# A nanobody against the β-sheet face of acylphosphatase

The nanobody covers a face of acylphosphatase built from β-strands and their adjoining loops, where aromatic side chains lie among acidic ones.

Target sequence: MKKLRLEAFIYGIVQGVGFRYFVLTNARKLGITGYVENVWDGSVHVIAEGEKENLEKLVEYLKRGPRSARVDKVTYTLSEYKGEFTDFEVY

Starting binder: QLQLVESGGGLVQAGGSMRLSCAASGSVKNTLDGWHRQAPGKQRELVAAIAHELTIYDDSVKGRFTISRDNTKNTVYLQMNSLKVEDTAVYYCARRERAGGDVANYWGQGTQVTVSS

Structure prediction before any mutation:
């Protein structure tokens, strides 16, 4: 199983709508480590590490979001796994 | 305690260029670095941010401004080209840092950029 690193920005109505908790819950179910945080421009930032297939599932969750969110755009990249994180945190 | 110090602002003619610098005194656990600006009578807005591998830019500055970071100097830069009168504002650098399971936002004091026609 190949592990990778994901970095993403999620745009739309994504703050104050339970988005970060939605990401936390799904990341933990998928065995993904990293963090999620609100950005000053109203977007959400995610850094995540885990198995490639699970990161791809996380991206699909990010594109959808929780029911109360409206996701307009997800910008993301995949890169080499660094092993930086031991759990998933909300910031 | 982390301190952020901006430099490089001043007066410049429209069409000109300017580079802002933001030196940080401390921590390497930052999650985001950014530049914000506030014009007279307006709300402060994000101009550019740099994360681990991705950058974001306000639509009004895309193609003209470039954010970059030199980790060896713990300094974040904003290169501003093709400046317009509407870019006139106080520019603030900002940093978010992870601190023991929490996050803190740090702001610089601001540097004035004035673009004359």
């Amino acid at each position: 199983m190949k592990k990778l690193r994901l970095e993403a920005f999620i745009y739309g109505i994504v703050q104050g709508v339970g988005f970060r908790y939605f990401v936390l819950t799904n990341a933990r179910k998928l065995g993904i480590t990293g963090y999620v945080e609100n950005v000053w421009d109203g977007s959400v930032h995610v850094i995540a590490e885990g198995e490639k297939e699970n990161l791809e599932k996380l991206v699909e969750y990010l594109k959808r979001g929780p029911r109360s969110a409206r996701v307009d755009k997800v910008t993301y990249t995949l890169s080499e796994y660094k092993g930086e994180f031991t759990d998933f945190e909300v910031y | 305690q982390l301190q952020l110090v901006e430099s490089g602002g001043g007066l410049v003619q429209a069409g000109g260029s300017m580079r802002l610098s933001c030196a940080a005194s401390g921590s390497v656990k930052n999650t985001l670095d950014g530049w914000h600006r506030q014009a007279p009578g307006k709300q402060r807005e994000l101009v550019a941010a740099i994360a681990h591998e991705l950058t974001i830019y306000d639509d009004s500055v895309k193609g003209r401004f470039t954010i970059s970071r030199d980790n060896t100097k713990n300094t974040v830069y904003l290169q501003m080209n093709s400046l317009k009168v509407e870019d006139t504002a106080v520019y603030y650098c900002a940093r978010r840092e992870r601190a023991g399971g929490d996050v803190a936002n740090y702001w610089g004091q601001g540097t004035q950029v004035t673009v004359s026609s």

The binder's CDR2 loop runs beside the target strand carrying Glu7 and Phe9. CDR1 lies over target Tyr35 and Glu37, while CDR3 reaches target Glu84 and Tyr91 and joins the framework around target Trp40.

Nothing here is measured: all structures and outcomes are computed predictions. Each mutant is made from, and compared with, the best design so far, called the working design. Numbering is sequential along each chain and follows no antibody scheme.

## 1. Leu32→Asp

Leu32, in the binder's CDR1, rests against target Phe9, Glu37, Val39 and Trp40. The model says aspartate greatly weakens the interface. The binder shifts, and Asp32 retains only Trp40. A negative charge probably suits neither the hydrophobic patch nor nearby Glu37.

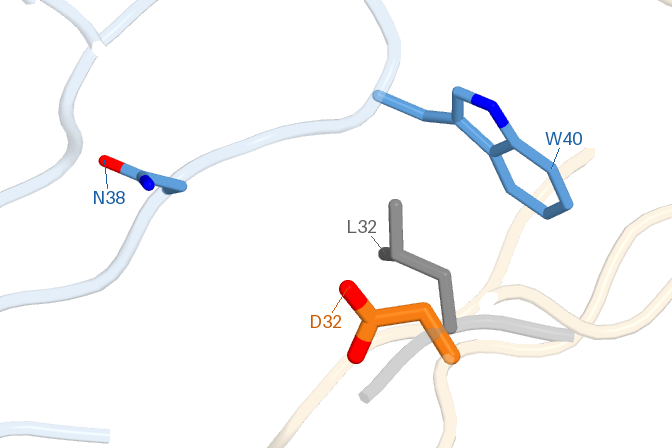
Leu32→Asp near target Asn38 and Trp40, with the old binder laid onto the new pose (old side chain gray, new orange, target residues blue). The close-ups each come from a single predicted structure, whose polar contacts are dashed; the discussion ignores those that don't recur across predictions.

## 2. Gly34→Val

Gly34 in CDR1 just grazes target Trp40. The valine mutant is predicted to associate far less readily than the working design. No reliable pose emerges, perhaps because a branched side chain takes space the tryptophan needs.

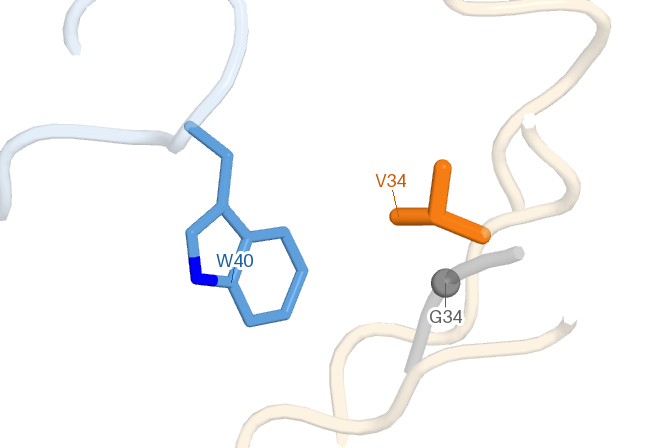
Gly34→Val beside target Trp40.

## 3. Thr31→Asn and His52→Phe

Thr31 in CDR1 touches target Tyr35 and hydrogen-bonds to Glu37. His52 in CDR2 hydrogen-bonds to target Arg5 and Tyr35, touches Ile47 and makes a backbone hydrogen bond with Glu7.

This mutant loses much of its predicted affinity. Asn31 has no lasting contact, and Phe52 packs against the target but keeps only the backbone bond. Lost polar contacts are a likely cause, though neither edit is isolated.

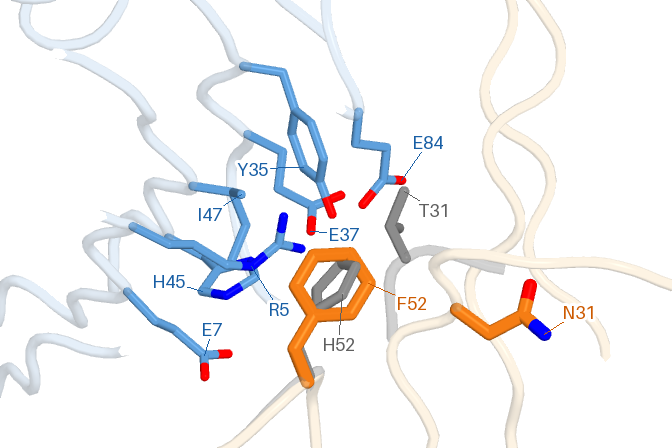
Thr31→Asn and His52→Phe among target Arg5, Glu7, Tyr35, Glu37 and Ile47.

## 4. Arg98→Asn

Arg98 in CDR3 lies against target Tyr35 and Tyr91 and forms a salt bridge with Glu84. In the model, asparagine severely weakens the interface. The binder cannot be placed with confidence, plausibly because a short, neutral side chain lacks both reach and charge.

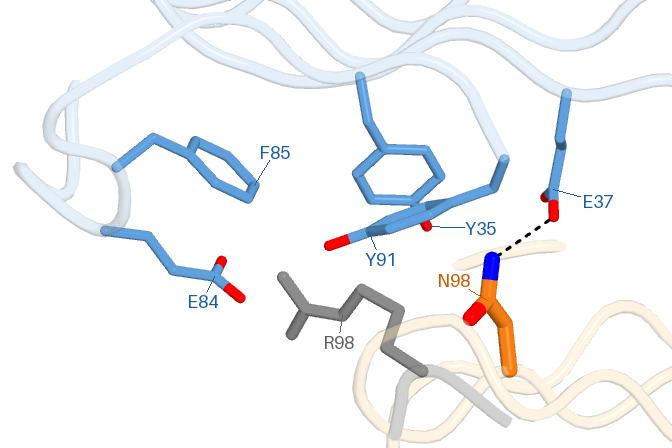
Arg98→Asn with target Tyr35, Glu84 and Tyr91.

## 5. Ala99→Val and Asn105→Glu

In CDR3, Ala99 has no regular partner, while Asn105 hydrogen-bonds to target Trp40. The mutant is expected to associate more readily, and both edits enter the working design.

Glu105 keeps the hydrogen bond and also packs against Trp40, as does binder Leu46, although binder Arg96 loses its salt bridge to target Glu37. Val99 remains unengaged. Closer enclosure of the tryptophan may explain the gain, but neither edit can take sole credit.

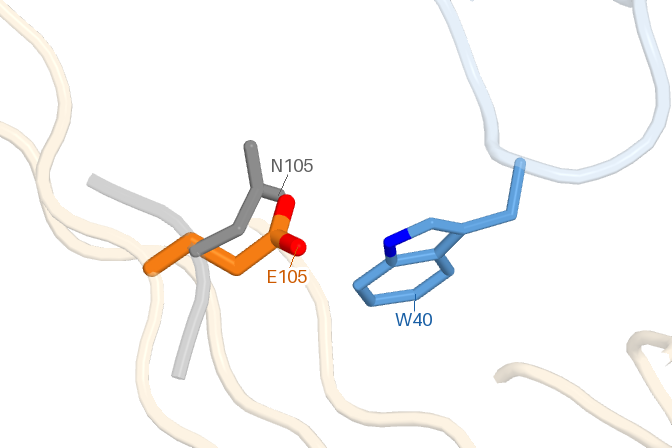
Asn105→Glu beside target Trp40.

## 6. Asn30→Phe

Asn30 in CDR1 makes no sustained contact with the target. The phenylalanine mutant gains predicted affinity and becomes the working design.

Phe30 finds no partner either. Binder Arg96 regains its salt bridge to target Glu37, while binder Leu32 and Leu46 let go of target Glu37 and Trp40, respectively. The effect may be indirect; the contacts do not clearly explain it.

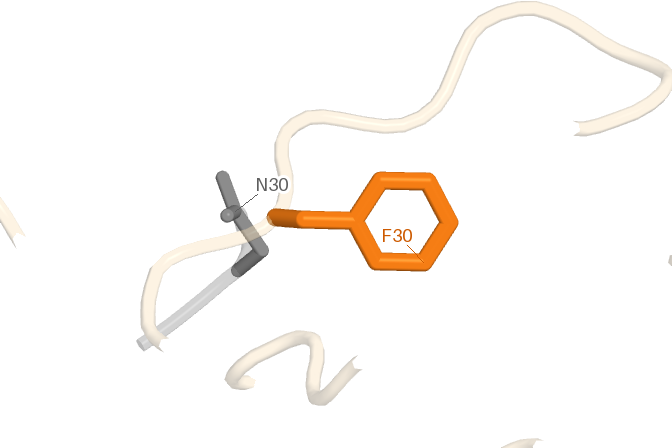
Asn30→Phe, with no target residue near enough to draw.

## 7. Ala104→Ser

Ala104 in CDR3 does not consistently touch the target. The model says serine leaves the interface about as strong, and the edit is not kept. Ser104 is equally unengaged, which probably makes its hydroxyl easy to accommodate.

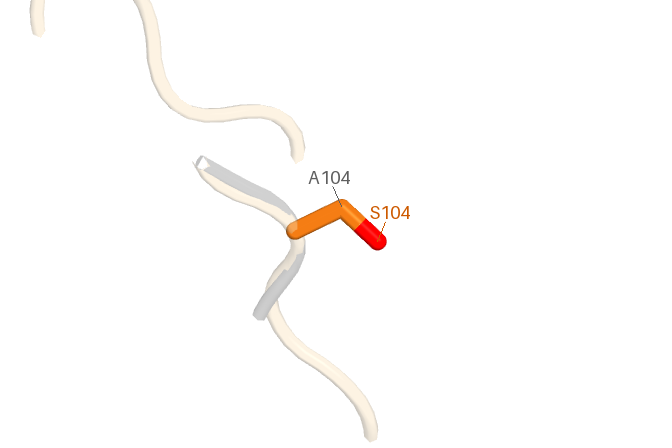
Ala104→Ser, with no target residue in range.

## 8. Ala51→Gly

Ala51 in CDR2 sits against target Phe9 and His45. The glycine mutant is predicted to associate much less readily. Those contacts vanish, the binder shifts, and its His52 loses hydrogen bonds to target Arg5 and Glu7. The methyl group probably seats the loop, which glycine may also make more flexible.

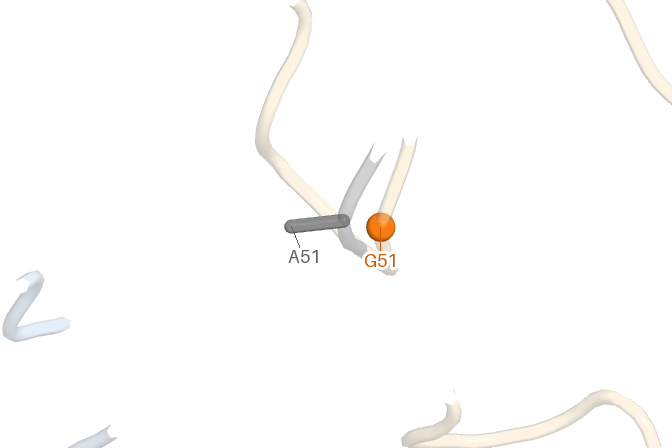
Ala51→Gly, with the old binder laid onto the new pose and no target residue close enough to show.

## 9. Arg96→His

Arg96 in CDR3 forms a salt bridge with target Glu37, hydrogen-bonds to the Asn38 backbone and leans on Trp40. The histidine mutant suffers a large loss of computed affinity. His96 hydrogen-bonds to Glu37 and Trp40 and still packs against the latter, but the salt bridge and backbone bond are gone. Histidine is probably too short and too seldom charged to substitute.

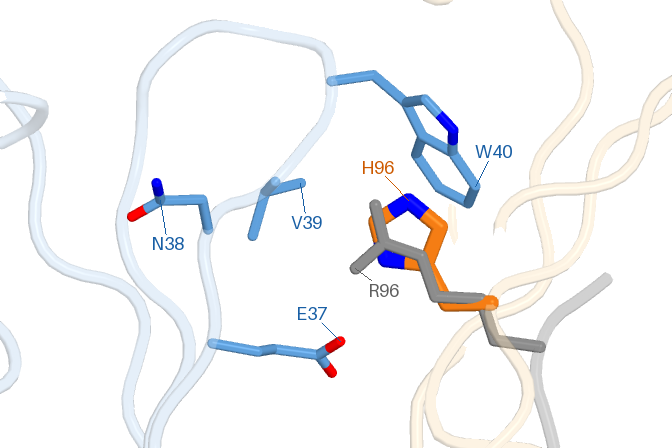
Arg96→His with target Glu37, Asn38, Val39 and Trp40.

## 10. His52→Tyr

Binder His52 hydrogen-bonds to target Arg5 and Tyr35 and contacts Glu7 and Ile47. The model says tyrosine strengthens the interface, and the edit joins the working design.

Tyr52 keeps the backbone bond with target Glu7, packs against Arg5, Ile47 and Glu84, and hydrogen-bonds to Glu84. Binder Thr31 gains a hydrogen bond to target Tyr35. A longer ring with a polar tip seems to suit this partly charged site. Phenylalanine lacks that tip, though mutant 3 also carries another edit.

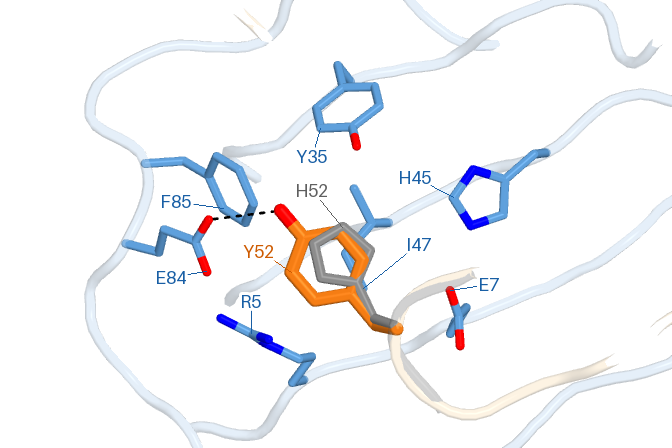
His52→Tyr among target Arg5, Glu7, Tyr35, Ile47 and Glu84.

## 11. Arg96→Gly and Gly101→Asn

In CDR3, Arg96 engages target Glu37, Asn38 and Trp40, whereas Gly101 only brushes target Glu89 and Tyr91. The mutant is expected to associate far less readily, and its pose is uncertain. Losing the arginine is a plausible cause, given mutant 9, but Asn101 may contribute.

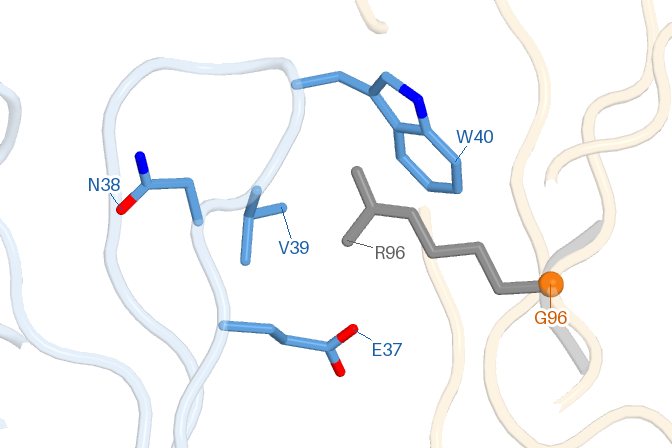
Arg96→Gly laid onto the earlier pose, near target Glu37, Asn38 and Trp40.

## 12. Leu32→Tyr and Ala94→Ser

Binder Leu32 now touches target Val39 and Trp40, and Ala94 in CDR3 meets the same tryptophan. The mutant's predicted affinity falls steeply, with no dependable pose. Either extra bulk or extra polarity could disturb the packing around Trp40.

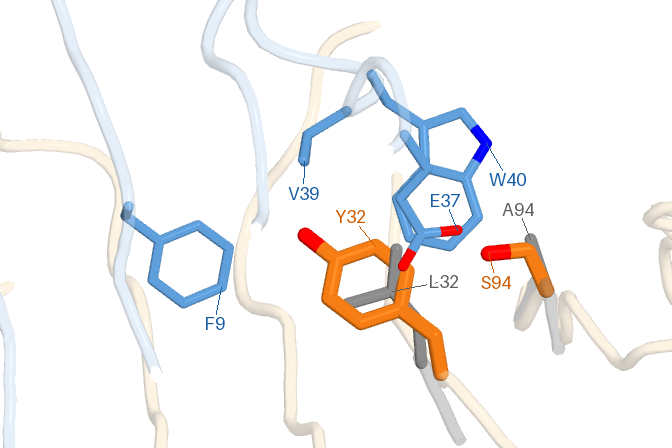
Leu32→Tyr and Ala94→Ser laid onto the earlier pose, with target Phe9, Glu37, Val39 and Trp40.

## 13. Arg98→Lys

Binder Arg98 lies against target Tyr35, Phe85 and Tyr91 and pairs with Glu84. The model says lysine leaves the interface about as strong, so the working design keeps arginine. Lys98 touches both tyrosines, hydrogen-bonds to Tyr35 and forms its salt bridge with target Glu37 instead. Length and positive charge appear to matter more than the particular acidic partner.

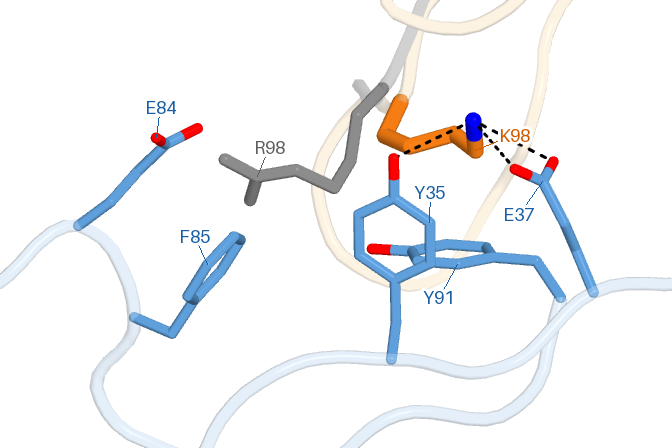
Arg98→Lys with target Tyr35, Glu37, Glu84 and Tyr91.

## 14. Leu32→Tyr and Leu54→Lys

Binder Leu32 contacts target Val39 and Trp40. Leu54 in CDR2 makes a backbone hydrogen bond with target Glu7 and spans Glu7, Ala8, Phe9, Tyr76 and Thr77.

The mutant is predicted to associate much less readily, and no convincing pose appears. Tyr32, shared with mutant 12, is a suspect but is never tested alone. Placing lysine's charge in a packed site could also be costly.

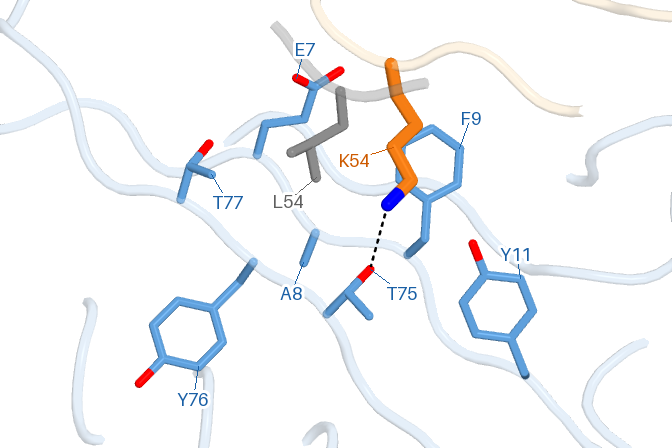
Leu54→Lys over target Glu7, Ala8, Phe9, Tyr76 and Thr77.

## 15. Gly101→Leu and Glu105→Asp

Binder Gly101 skims target Glu89 and Tyr91, while binder Glu105 packs against and hydrogen-bonds to target Trp40. The mutant loses predicted affinity. Both new residues keep these contacts, although binder Arg98 parts from target Phe85. So small a change does not readily explain the loss or assign it to either edit.

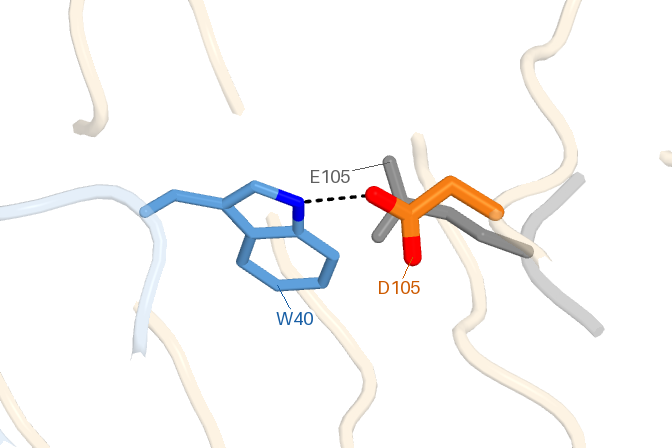
Glu105→Asp beside target Trp40.

## 16. Ala51→Gln

Binder Ala51 nestles against target Phe9 and His45. According to the model, glutamine greatly weakens the interface, leaving the pose unresolved. Taken with the glycine mutant, this suggests a space that needs filling but has room only for a small side chain.

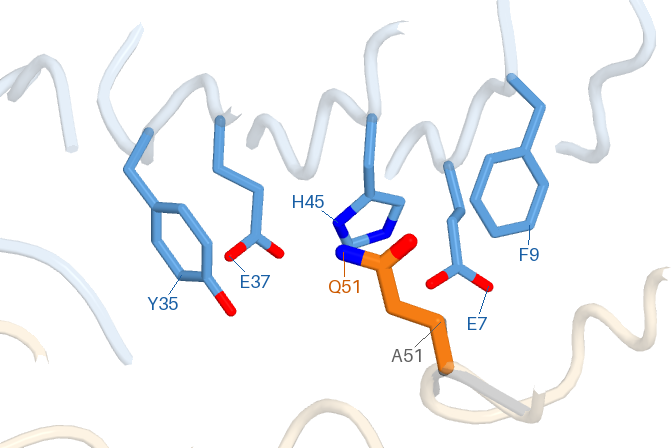
Ala51→Gln laid onto the earlier pose, near target Phe9, Tyr35 and His45.

## 17. Arg98→Val and Val103→Met

Binder Arg98 contacts target Tyr35, Glu84, Phe85 and Tyr91, and Val103 in CDR3 also touches that last tyrosine. The mutant is expected to associate less readily than the working design.

Val98 and Met103 reach only Tyr91. Target Glu84 loses its salt bridges to binder Arg98 and Lys29, a likely cost, though the edits are not separated. New contacts from binder Thr31 and Leu32 to target Glu37 may partly compensate.

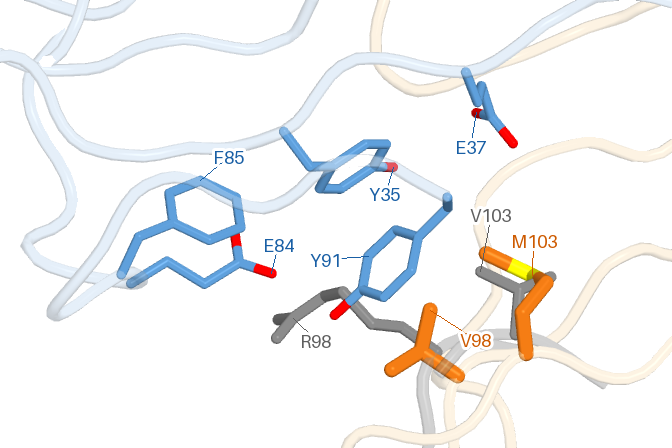
Arg98→Val and Val103→Met with target Tyr35, Glu37, Glu84 and Tyr91.

## 18. Asp102→Leu

Asp102 in CDR3 makes only glancing contact with target Tyr91. The leucine mutant roughly keeps its predicted affinity and is not carried forward. Leu102 is just as peripheral, which probably explains why removing the charge matters little.

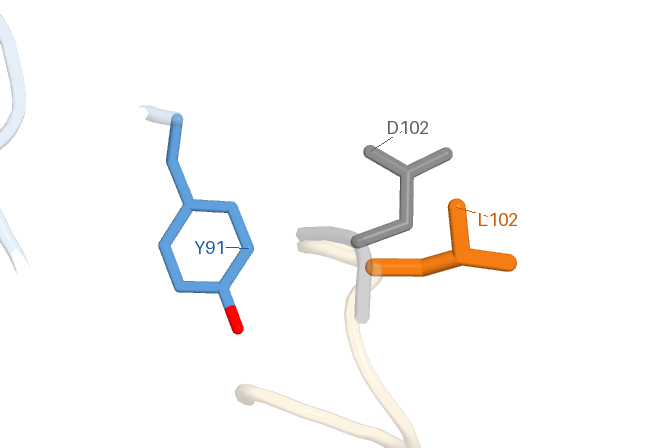
Asp102→Leu beside target Tyr91.

## 19. Arg98→Leu

Binder Arg98 combines packing against target Tyr35, Phe85 and Tyr91 with a salt bridge to Glu84. The model says leucine sharply weakens the interface, and it offers no trustworthy pose. Hydrophobic bulk alone apparently cannot replace a long, positively charged side chain.

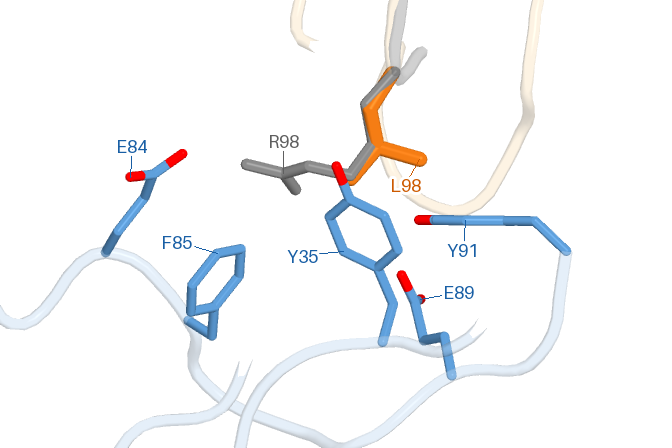
Arg98→Leu laid onto the earlier pose, with target Tyr35, Glu84, Phe85 and Tyr91.

## What this target wants from a binder

The best design overall is mutant 10, carrying Asn30→Phe, His52→Tyr, Ala99→Val and Asn105→Glu. It is predicted to bind far better than the start, with a confidently modelled interface.

Final sequence: QLQLVESGGGLVQAGGSMRLSCAASGSVKFTLDGWHRQAPGKQRELVAAIAYELTIYDDSVKGRFTISRDNTKNTVYLQMNSLKVEDTAVYYCARRERVGGDVAEYWGQGTQVTVSS

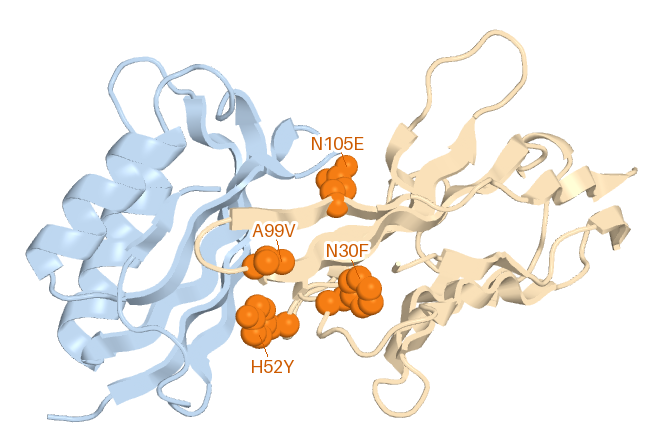
The whole final complex, with the target pale blue, the binder pale orange and side chains that differ from the start as orange spheres.

The predictions favor enclosing target Trp40 without crowding it. On the binder, that means hydrophobic Leu32 and tiny Gly34, with Ala94 and Glu105 supported less directly by paired edits. They also favor long, positive side chains facing target Glu37 and Glu84: arginine at binder position 96, and arginine or lysine at 98.

In CDR2, the preferred arrangement is a small Ala51, a ring with a hydroxyl at 52, and backbone hydrogen bonds to target Glu7, with binder Leu54 lying across the strands. Binder Phe30 helps for unclear reasons, while positions 102 and 104 tolerate the edits tried.

The predictions argue against a negative charge at binder position 32, added bulk at 34 or 51, glycine at 51, and shorter, neutral replacements for the arginines at 96 and 98.